# Reading a Predicted Binder Interface on a Single-Stranded DNA-Binding Protein

## The tyrosine landmark and the starting interface

The landmark of this site is a tyrosine on a strand of the target, a single-stranded DNA-binding protein from Aerococcus. Proteins of this family coat and protect single-stranded DNA. The binder is a 65-residue minibinder made of three helices.

Target sequence: MNQVACIGRLAVDVEIKEFANGNAVLNNLIAINRRNSQKQEADFIPIVAWNGTARLIAKYLEKGDELGLVGRIQSRRYENKAGHNQTAIEIVISDVTFLRKKVSDADKVMTIQVAKD

Starting binder sequence: SDLEELMEYSSRILRKLKKMGDSEAARLFLRSAASQIYEFASDGSSEDRSEADSFIRELEEEADQ

The predicted pose of the binder on its target:
Amino acid sequence: MNQVACIGRLAVDVEIKEFANGNAVLNNLIAINRRNSQKQEADFIPIVAWNGTARLIAKYLEKGDELGLVGRIQSRRYENKAGHNQTAIEIVISDVTFLRKKVSDADKVMTIQVAKD
Amino acid sequence: SDLEELMEYSSRILRKLKKMGDSEAARLFLRSAASQIYEFASDGSSEDRSEADSFIRELEEEADQ
């Protein structure tokens, strides 16, 4: 089993890249606040979304927005020009949950929406 | 080409991360983007891999500033 679920905020401007073959990718980081942190520290974890998931994130979310996600941890290696092996760790998103407050007379709505590939 | 567009896409995001002043977040993103770029280049020519190498080195040097 390789599965992770977390809630955090998008760290950088949301940009999607669409390729000629119809595939799309969205790269960002999720900022997750550390539990019991006295300095308001956050962990930044690279996230990757493909195709339908990428398009939903790009359509509905912006930098700083909160989201829930489910995905897989992926570890990749590459050799840089200095000849050193580098390890990249990222979450490949399979599902996104949007967190919204319910809109009332005061414009607040709390709704959880789940998006899948 | 799709590889060149992916490299430009990754560069734009990395530059925005650098402006935020969080060098660790930028470094983590760079590694993720680099692995993705090399994966795209693996289906191409030796020239594609060489182009990816040059690009990633430039980004690594910028990240160390």

The landmark is target Y78. In the starting design, R31, A34 and Y38 on binder helix 2 all rest against it. Charged residues surround it: target R76 pairs with binder E39, and target K81 lies near helix 3. Farther along, binder helix 1 runs past target E15 and K17, where Y9 hydrogen-bonds to the backbone of E15 and N27. Greasy contacts fill the gaps, with L6 and F40 on target F19, L17 on V12 and L29, and A25 on F44.

No binder described here has been made or tested; the structures are modelled and every effect on binding is a prediction. Each design below starts from the best design so far, and its changes are kept only if it is predicted to bind better.

## Helix 1 and the R76 contact

The first design changes I to K at position 13 on helix 1 and S to L at position 35 on helix 2. Predicted affinity annotation for this pair: a large decline from the best design so far, which stands. Before the changes, I13 lightly touches target V12 and N27, while S35 lies against R76. Afterwards the model gives no pose reliable enough to read contacts from. One plausible problem is K13, which brings a positive charge to a spot where I13 touched greasy V12.

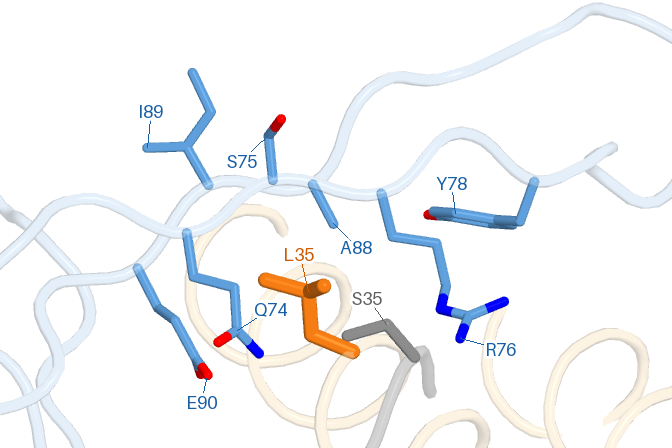
S to L at position 35, near target R76, Y78 and A88, with the old side chain in gray, the new one in orange and the target in blue. Here and below, any dashes link polar atoms that lie close in one sampled model; only those that persist from model to model count as bonds in the text.

The next design makes four changes: E to D at position 5 and Y to M at position 9 on helix 1, E to G at position 39 on helix 2, and E to I at position 60 on helix 3. As far as binding the target goes, the set is predicted to be strongly detrimental, so nothing is carried forward. The old E5 pairs with target K17, Y9 makes its two backbone hydrogen bonds, E39 pairs with R76, and E60 only grazes Y78 and N80. The new arrangement is too uncertain to interpret. M cannot replace the hydrogen bonds of Y, and G cannot replace the charge of E, so lost polar contacts may be part of the cost.

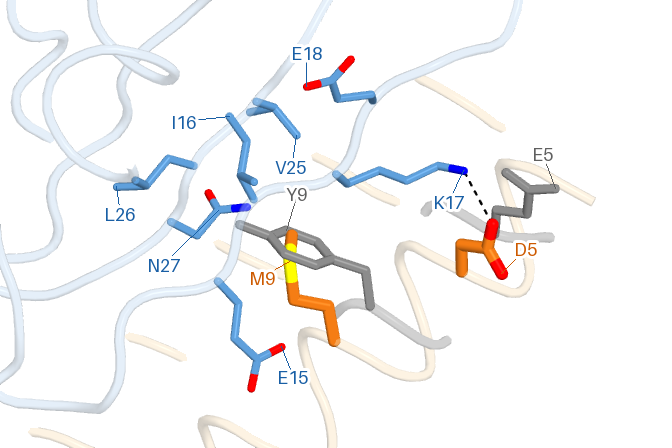
Y to M at position 9 and E to D at position 5, with target E15, K17 and N27.

Now K becomes N at position 16 on helix 1, and S becomes V at position 35. Predicted binding vs. the best design so far: equivalent, so that design stays. K16 had paired with target D13 and E15; N16 gives up those charge pairs and rests on V12. V35 keeps the contact with R76 and adds Y78 and A88. The new greasy contact may offset the lost charge pairs, though the two changes were not separated.

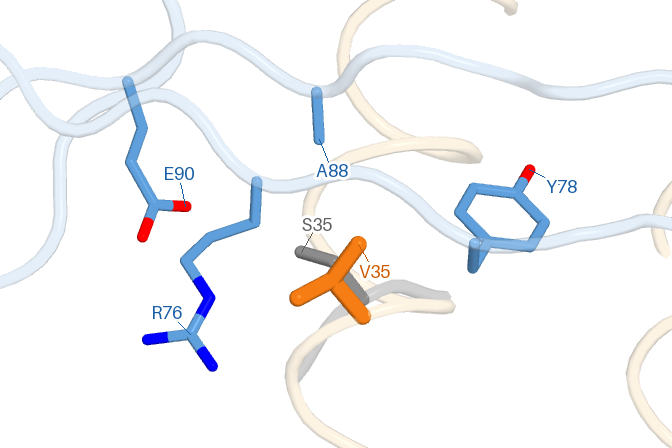
S to V at position 35, with target R76, Y78, A88 and E90.

## The F44 pocket and the ends of the helices

This design changes I to V at position 13, A to K at position 25 near the start of helix 2, and F to L at position 40 near its end. Annotation for the trio: predicted to be strongly affinity-reducing, and the best design so far is unchanged. A25 had rested on target F44 and F40 on F19. No dependable pose replaces them. K25 is a reasonable suspect, since it puts a long, charged chain where a small, greasy one met an aromatic ring.

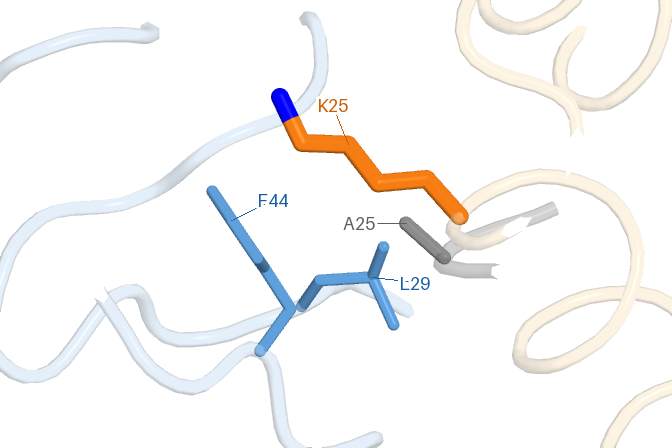
A to K at position 25, with target L29 and F44.

Next come E to D at position 5, D to F at position 22 in the loop between helices 1 and 2, and E to R at position 60. Predicted affinity annotation: a plain decline from the best design so far, which is kept. The contacts do not explain why. D5 still pairs with target K17, F22 still lies on F44 as D22 did, and R60 merely grazes Q86 where E60 had grazed Y78 and N80.

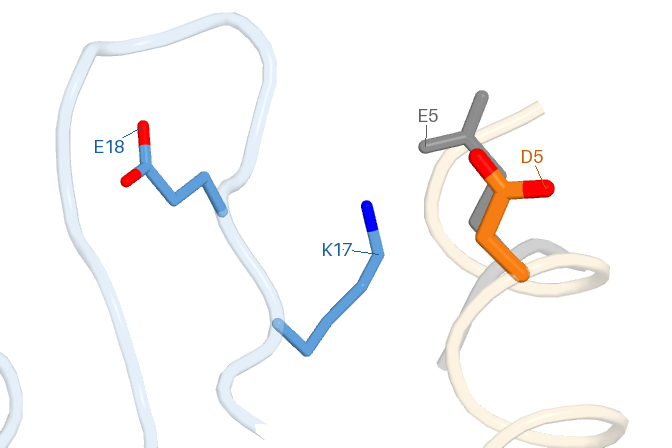
E to D at position 5, with target K17 and E18.

The following design changes D to L at position 2, at the start of helix 1, K to G at position 16, and Q to N at position 36 in helix 2. As far as binding goes, the prediction is strongly detrimental, and the changes are dropped. D2 had sat on target F19, K16 had paired with D13 and E15, and Q36 had hydrogen-bonded to N27. The new contacts cannot be read with confidence. G tends to loosen a helix, which may matter at position 16, where N was tolerated in an earlier pair.

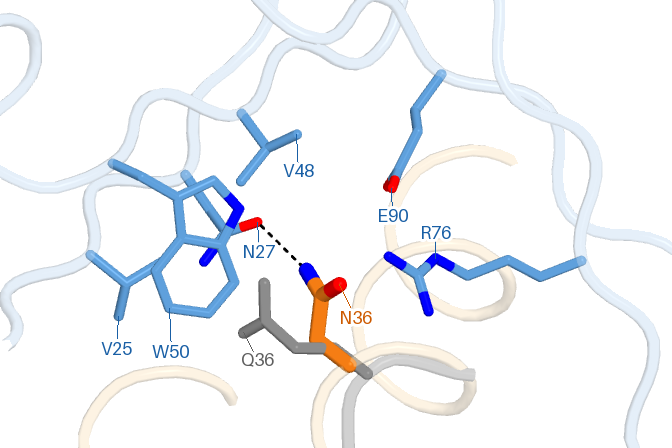
Q to N at position 36, with target N27, W50 and R76.

## The face of helix 2 over Y78

Three changes arrive together: D to N at position 22, L to F at position 30 on helix 2, and Y to E at position 38 on the same helix. Predicted binding vs. the best design so far: stronger, so this becomes the new best. N22 keeps the contact with target F44, and E38 still lies against Y78. L30 had only grazed Y78, whereas F30 packs against it, at the price of F29's contact with N27. The added aromatic contact may help, but the design cannot say which change earns the credit.

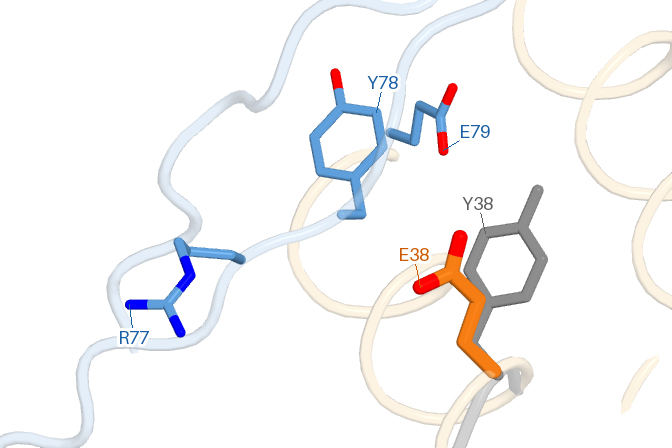
Y to E at position 38, with target R77, Y78 and E79.

From this new best, K becomes R at position 16, N becomes D at position 22, and E becomes A at position 39. Annotation for the set: predicted to be affinity-reducing, so the best design so far stays. R16 keeps the pairing with target E15 but loses D13, and D22 only grazes F44. A39 can no longer pair with R76, and that lost charge pair is a likely contributor.

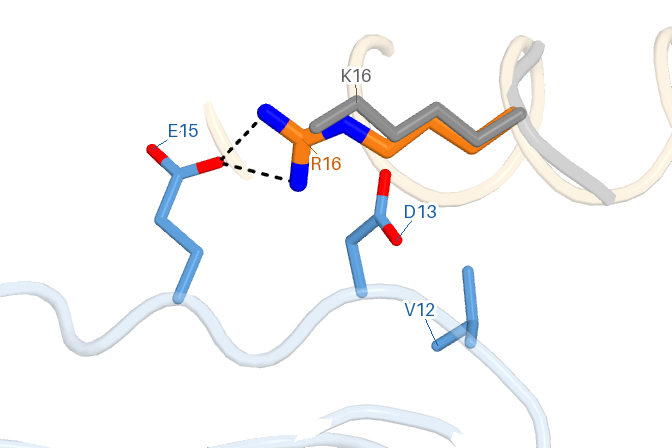
K to R at position 16, with target V12, D13 and E15.

The next design changes R to E at position 31 on helix 2 and E to I at position 62 on helix 3. Predicted affinity annotation: a plain improvement over the best design so far, and both changes are carried forward. E31 keeps R31's contact with target Y78 but not the one with A88. Nearby, binder R27 gains a hydrogen bond to Y78, and F29 regains its contact with N27. Those gains may explain the result. Position 62 has no steady contact with the target before or after.

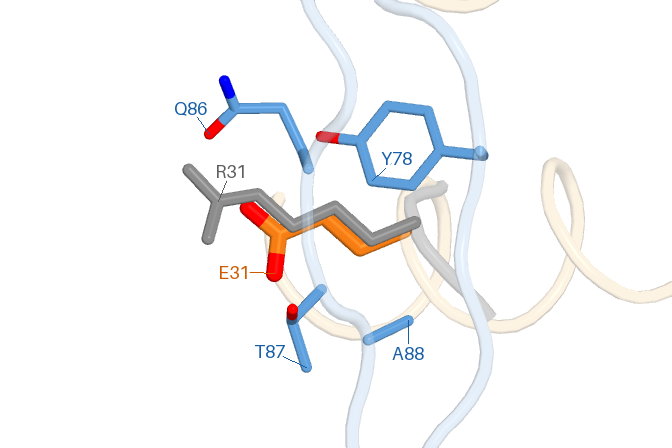
R to E at position 31, with target Y78, Q86, T87 and A88.

## The strip of helix 1 over V12 and L29

Here I becomes Q at position 13, L becomes A at position 17, both on helix 1, and S becomes R at position 54 on helix 3. As far as binding goes, the trio is predicted to be neutral, so it is not adopted. I13 had rested on target V12; Q13 instead hydrogen-bonds to the backbone of D13 and N27. A17 only grazes V12, where L17 had covered V12 and L29. The new hydrogen bonds may make up for the lost greasy contact. Position 54 does not steadily touch the target.

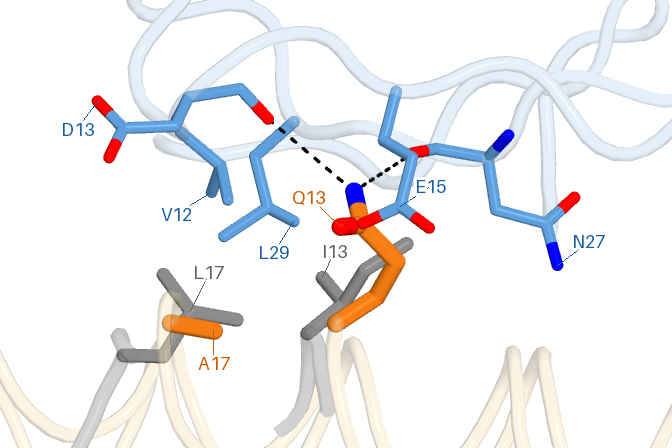
I to Q at position 13 and L to A at position 17, with target V12, D13, N27 and L29.

The same changes at positions 13 and 17 return, now with A to L at position 33 and D to G at position 43, both on helix 2, and with S54 left alone. Predicted binding vs. the best design so far: stronger, making this the new best. Q13 hydrogen-bonds to the backbone of target N27, and M20 on helix 1 now reaches A11 and L29. L33 gains a contact with N27 that A33 lacked, while position 43 touches nothing on the target. L33 is a plausible source of the gain, but G43 and the absence of R54 also set this design apart from the previous one.

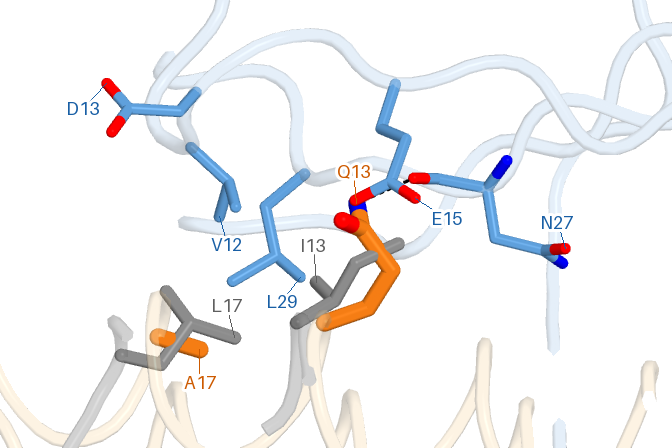
I to Q at position 13 and L to A at position 17, with target V12, N27 and L29, in the design that also carries L33 and G43.

Four changes follow: Y to Q at position 9, K to Q at position 16, M to F at position 20, all on helix 1, and E to M at position 61 on helix 3. Annotation for the set: predicted to be affinity-reducing, and the best design so far holds. Q9 hydrogen-bonds to the backbone of target I16 but loses N27. Q16 bonds to D13 without K16's charge pair to E15. F20 gives up L29 and F44 for V12, and M61 loses E61's pairing with K81. Losing two charge pairs at once probably hurts.

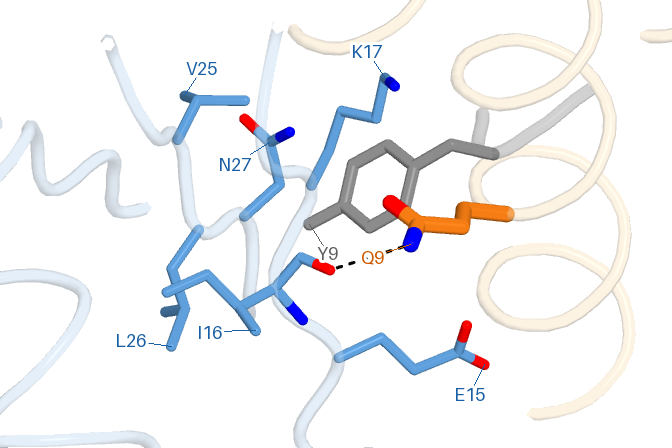
Y to Q at position 9, with target E15, I16, K17 and N27.

## Positions 30, 32 and 35, and the start of helix 1

This design changes D to W at position 2, N to F at position 22, S to Y at position 32 on helix 2, and S to E at position 35. Predicted affinity annotation: a large decline from the best design so far, which is retained. D2 had lain on target F19, N22 on F44 and S35 on R76, while S32 touched P46 and hydrogen-bonded to E90. The model offers no trustworthy replacement. Three of the four new side chains are bulky aromatics, so crowding is one possible cause.

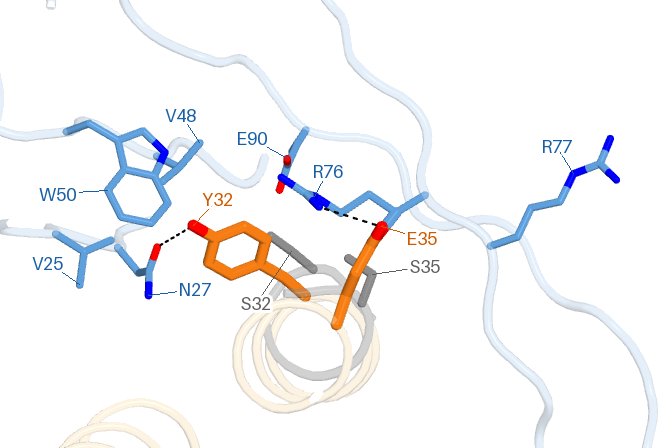
S to Y at position 32 and S to E at position 35, with target N27, W50, R76 and E90.

Now F becomes A at position 30, and S becomes E at position 35. As far as binding goes, the pair is predicted to be detrimental, and neither change is kept. E35 does gain a charge pair with target R76, but it also sits near E90, which carries the same charge. A30 loses F30's contact with Y78 altogether. That missing aromatic contact is a likely cost, although E35 may share the blame.

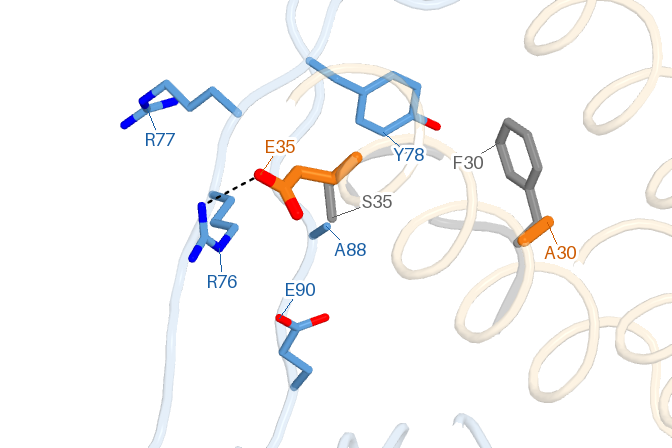
S to E at position 35 and F to A at position 30, with target R76, Y78, A88 and E90.

At the start of helix 1, D becomes Q at position 2 and E becomes K at position 5. Predicted binding vs. the best design so far: equivalent, so that design remains. Q2 trades D2's contact with target F19 for a hydrogen bond to the backbone of A20. K5 gives up the charge pair with K17 and only grazes it. The new hydrogen bond may balance that loss.

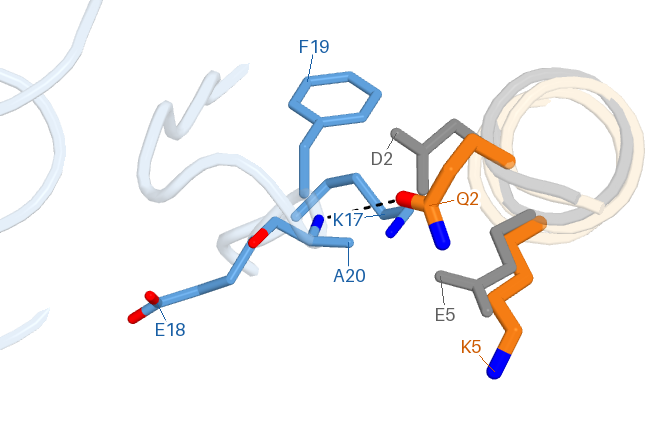
D to Q at position 2 and E to K at position 5, with target K17, F19 and A20.

## Charge pairs and the N27 centre

The next design makes two like-for-like changes: K to R at position 16 and E to D at position 61. Annotation for the pair: predicted to be affinity-neutral, with no change to the best design so far. R16 keeps K16's contacts with target V12 and D13 and its pairing with E15. D61 still pairs with K81. Conserving both charges probably explains the even result.

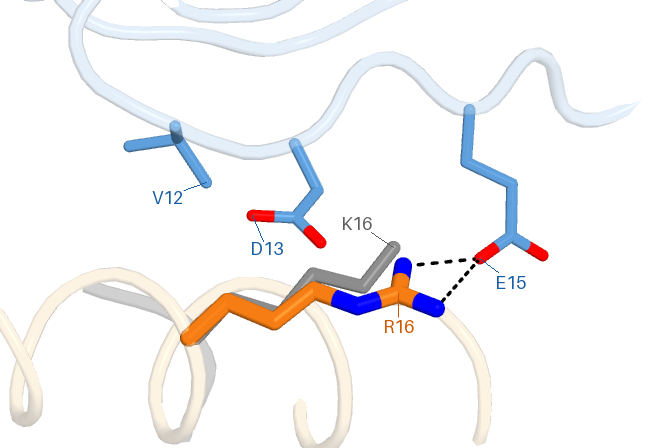
K to R at position 16, with target V12, D13 and E15.

Three larger side chains come next: E to Y at position 5, Q to F at position 36 and E to Y at position 38. Predicted affinity annotation: a plain decline from the best design so far, which stays in place. F36 gains target F19, V25 and W50 but loses Q36's hydrogen bond to N27. Y5 loses the charge pair with K17, and Y38 loses E38's hydrogen bond to the backbone of E79. The extra greasy contact apparently does not repay the lost polar ones.

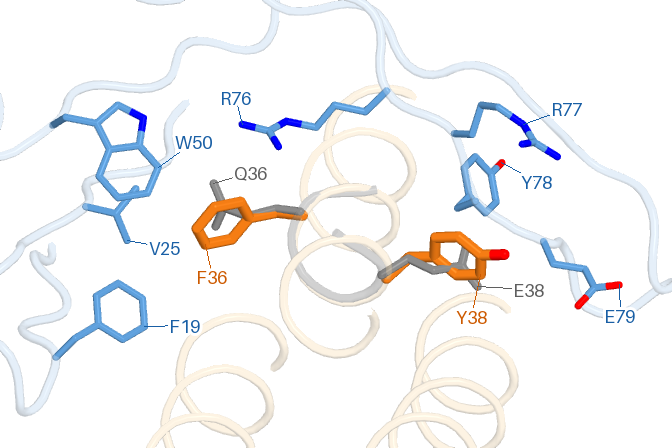
Q to F at position 36 and E to Y at position 38, with target W50, R76, Y78 and E79.

The remaining design changes Y to E at position 9 and F to Y at position 29 on helix 2. As far as binding goes, the pair is predicted to be strongly detrimental, so it is set aside. Y29 keeps F29's contacts with target N27, N28 and L29 and adds a hydrogen bond to the backbone of N27. E9, however, loses Y9's hydrogen bonds and sits close to E15. Repulsion between those two negative charges is a likely reason, though the pair was not split.

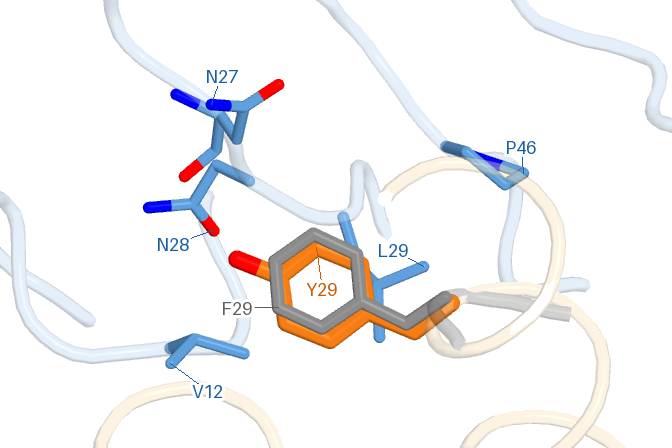
F to Y at position 29, with target N27, N28 and L29.

The overall best is therefore the design that brought in Q13, A17, L33 and G43 on top of N22, F30, E31, E38 and I62. It is predicted to bind far better than the starting design.

Final binder sequence: SDLEELMEYSSRQLRKAKKMGNSEAARLFFESLASQIEEFASGGSSEDRSEADSFIRELEEIADQ

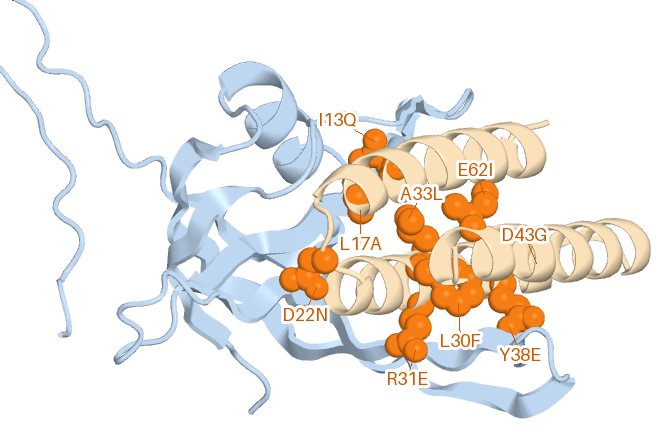
The whole final complex, with the target in pale blue, the binder in pale orange and the side chains that differ from the start as orange spheres.

## What this target wants from a binder

The predictions favor a binder that matches the target's charges and keeps its polar contacts around N27. Position 9 appears to want Y: M, Q and E all appear in weaker designs, though always with other changes. Position 13 accepts Q, and position 36 is best left as Q, since N and F both appear in declines.

Around target Y78, the predictions favor F at position 30, E at 31 and E at 38, with R27 close by. L at position 33 is a promising contact with N27. At position 35, S serves well and V is tolerated, while L and E appear only in weaker designs.

For charge, keep an acid at position 39 for target R76 and at 61 for K81, where D does as well as E. A basic residue at 16 suits E15, though N was tolerated there in one pair. The acid at position 5 looks less critical, because K was tolerated alongside Q2. Near F44, small A25 and N22 are the safer choices.

What to avoid, on these predictions, is a positive charge at 13 or 25, a negative one at 9, and bulk that costs polar contacts. Most of these changes were tried in groups, so each lesson is a lead to test singly, not a settled rule.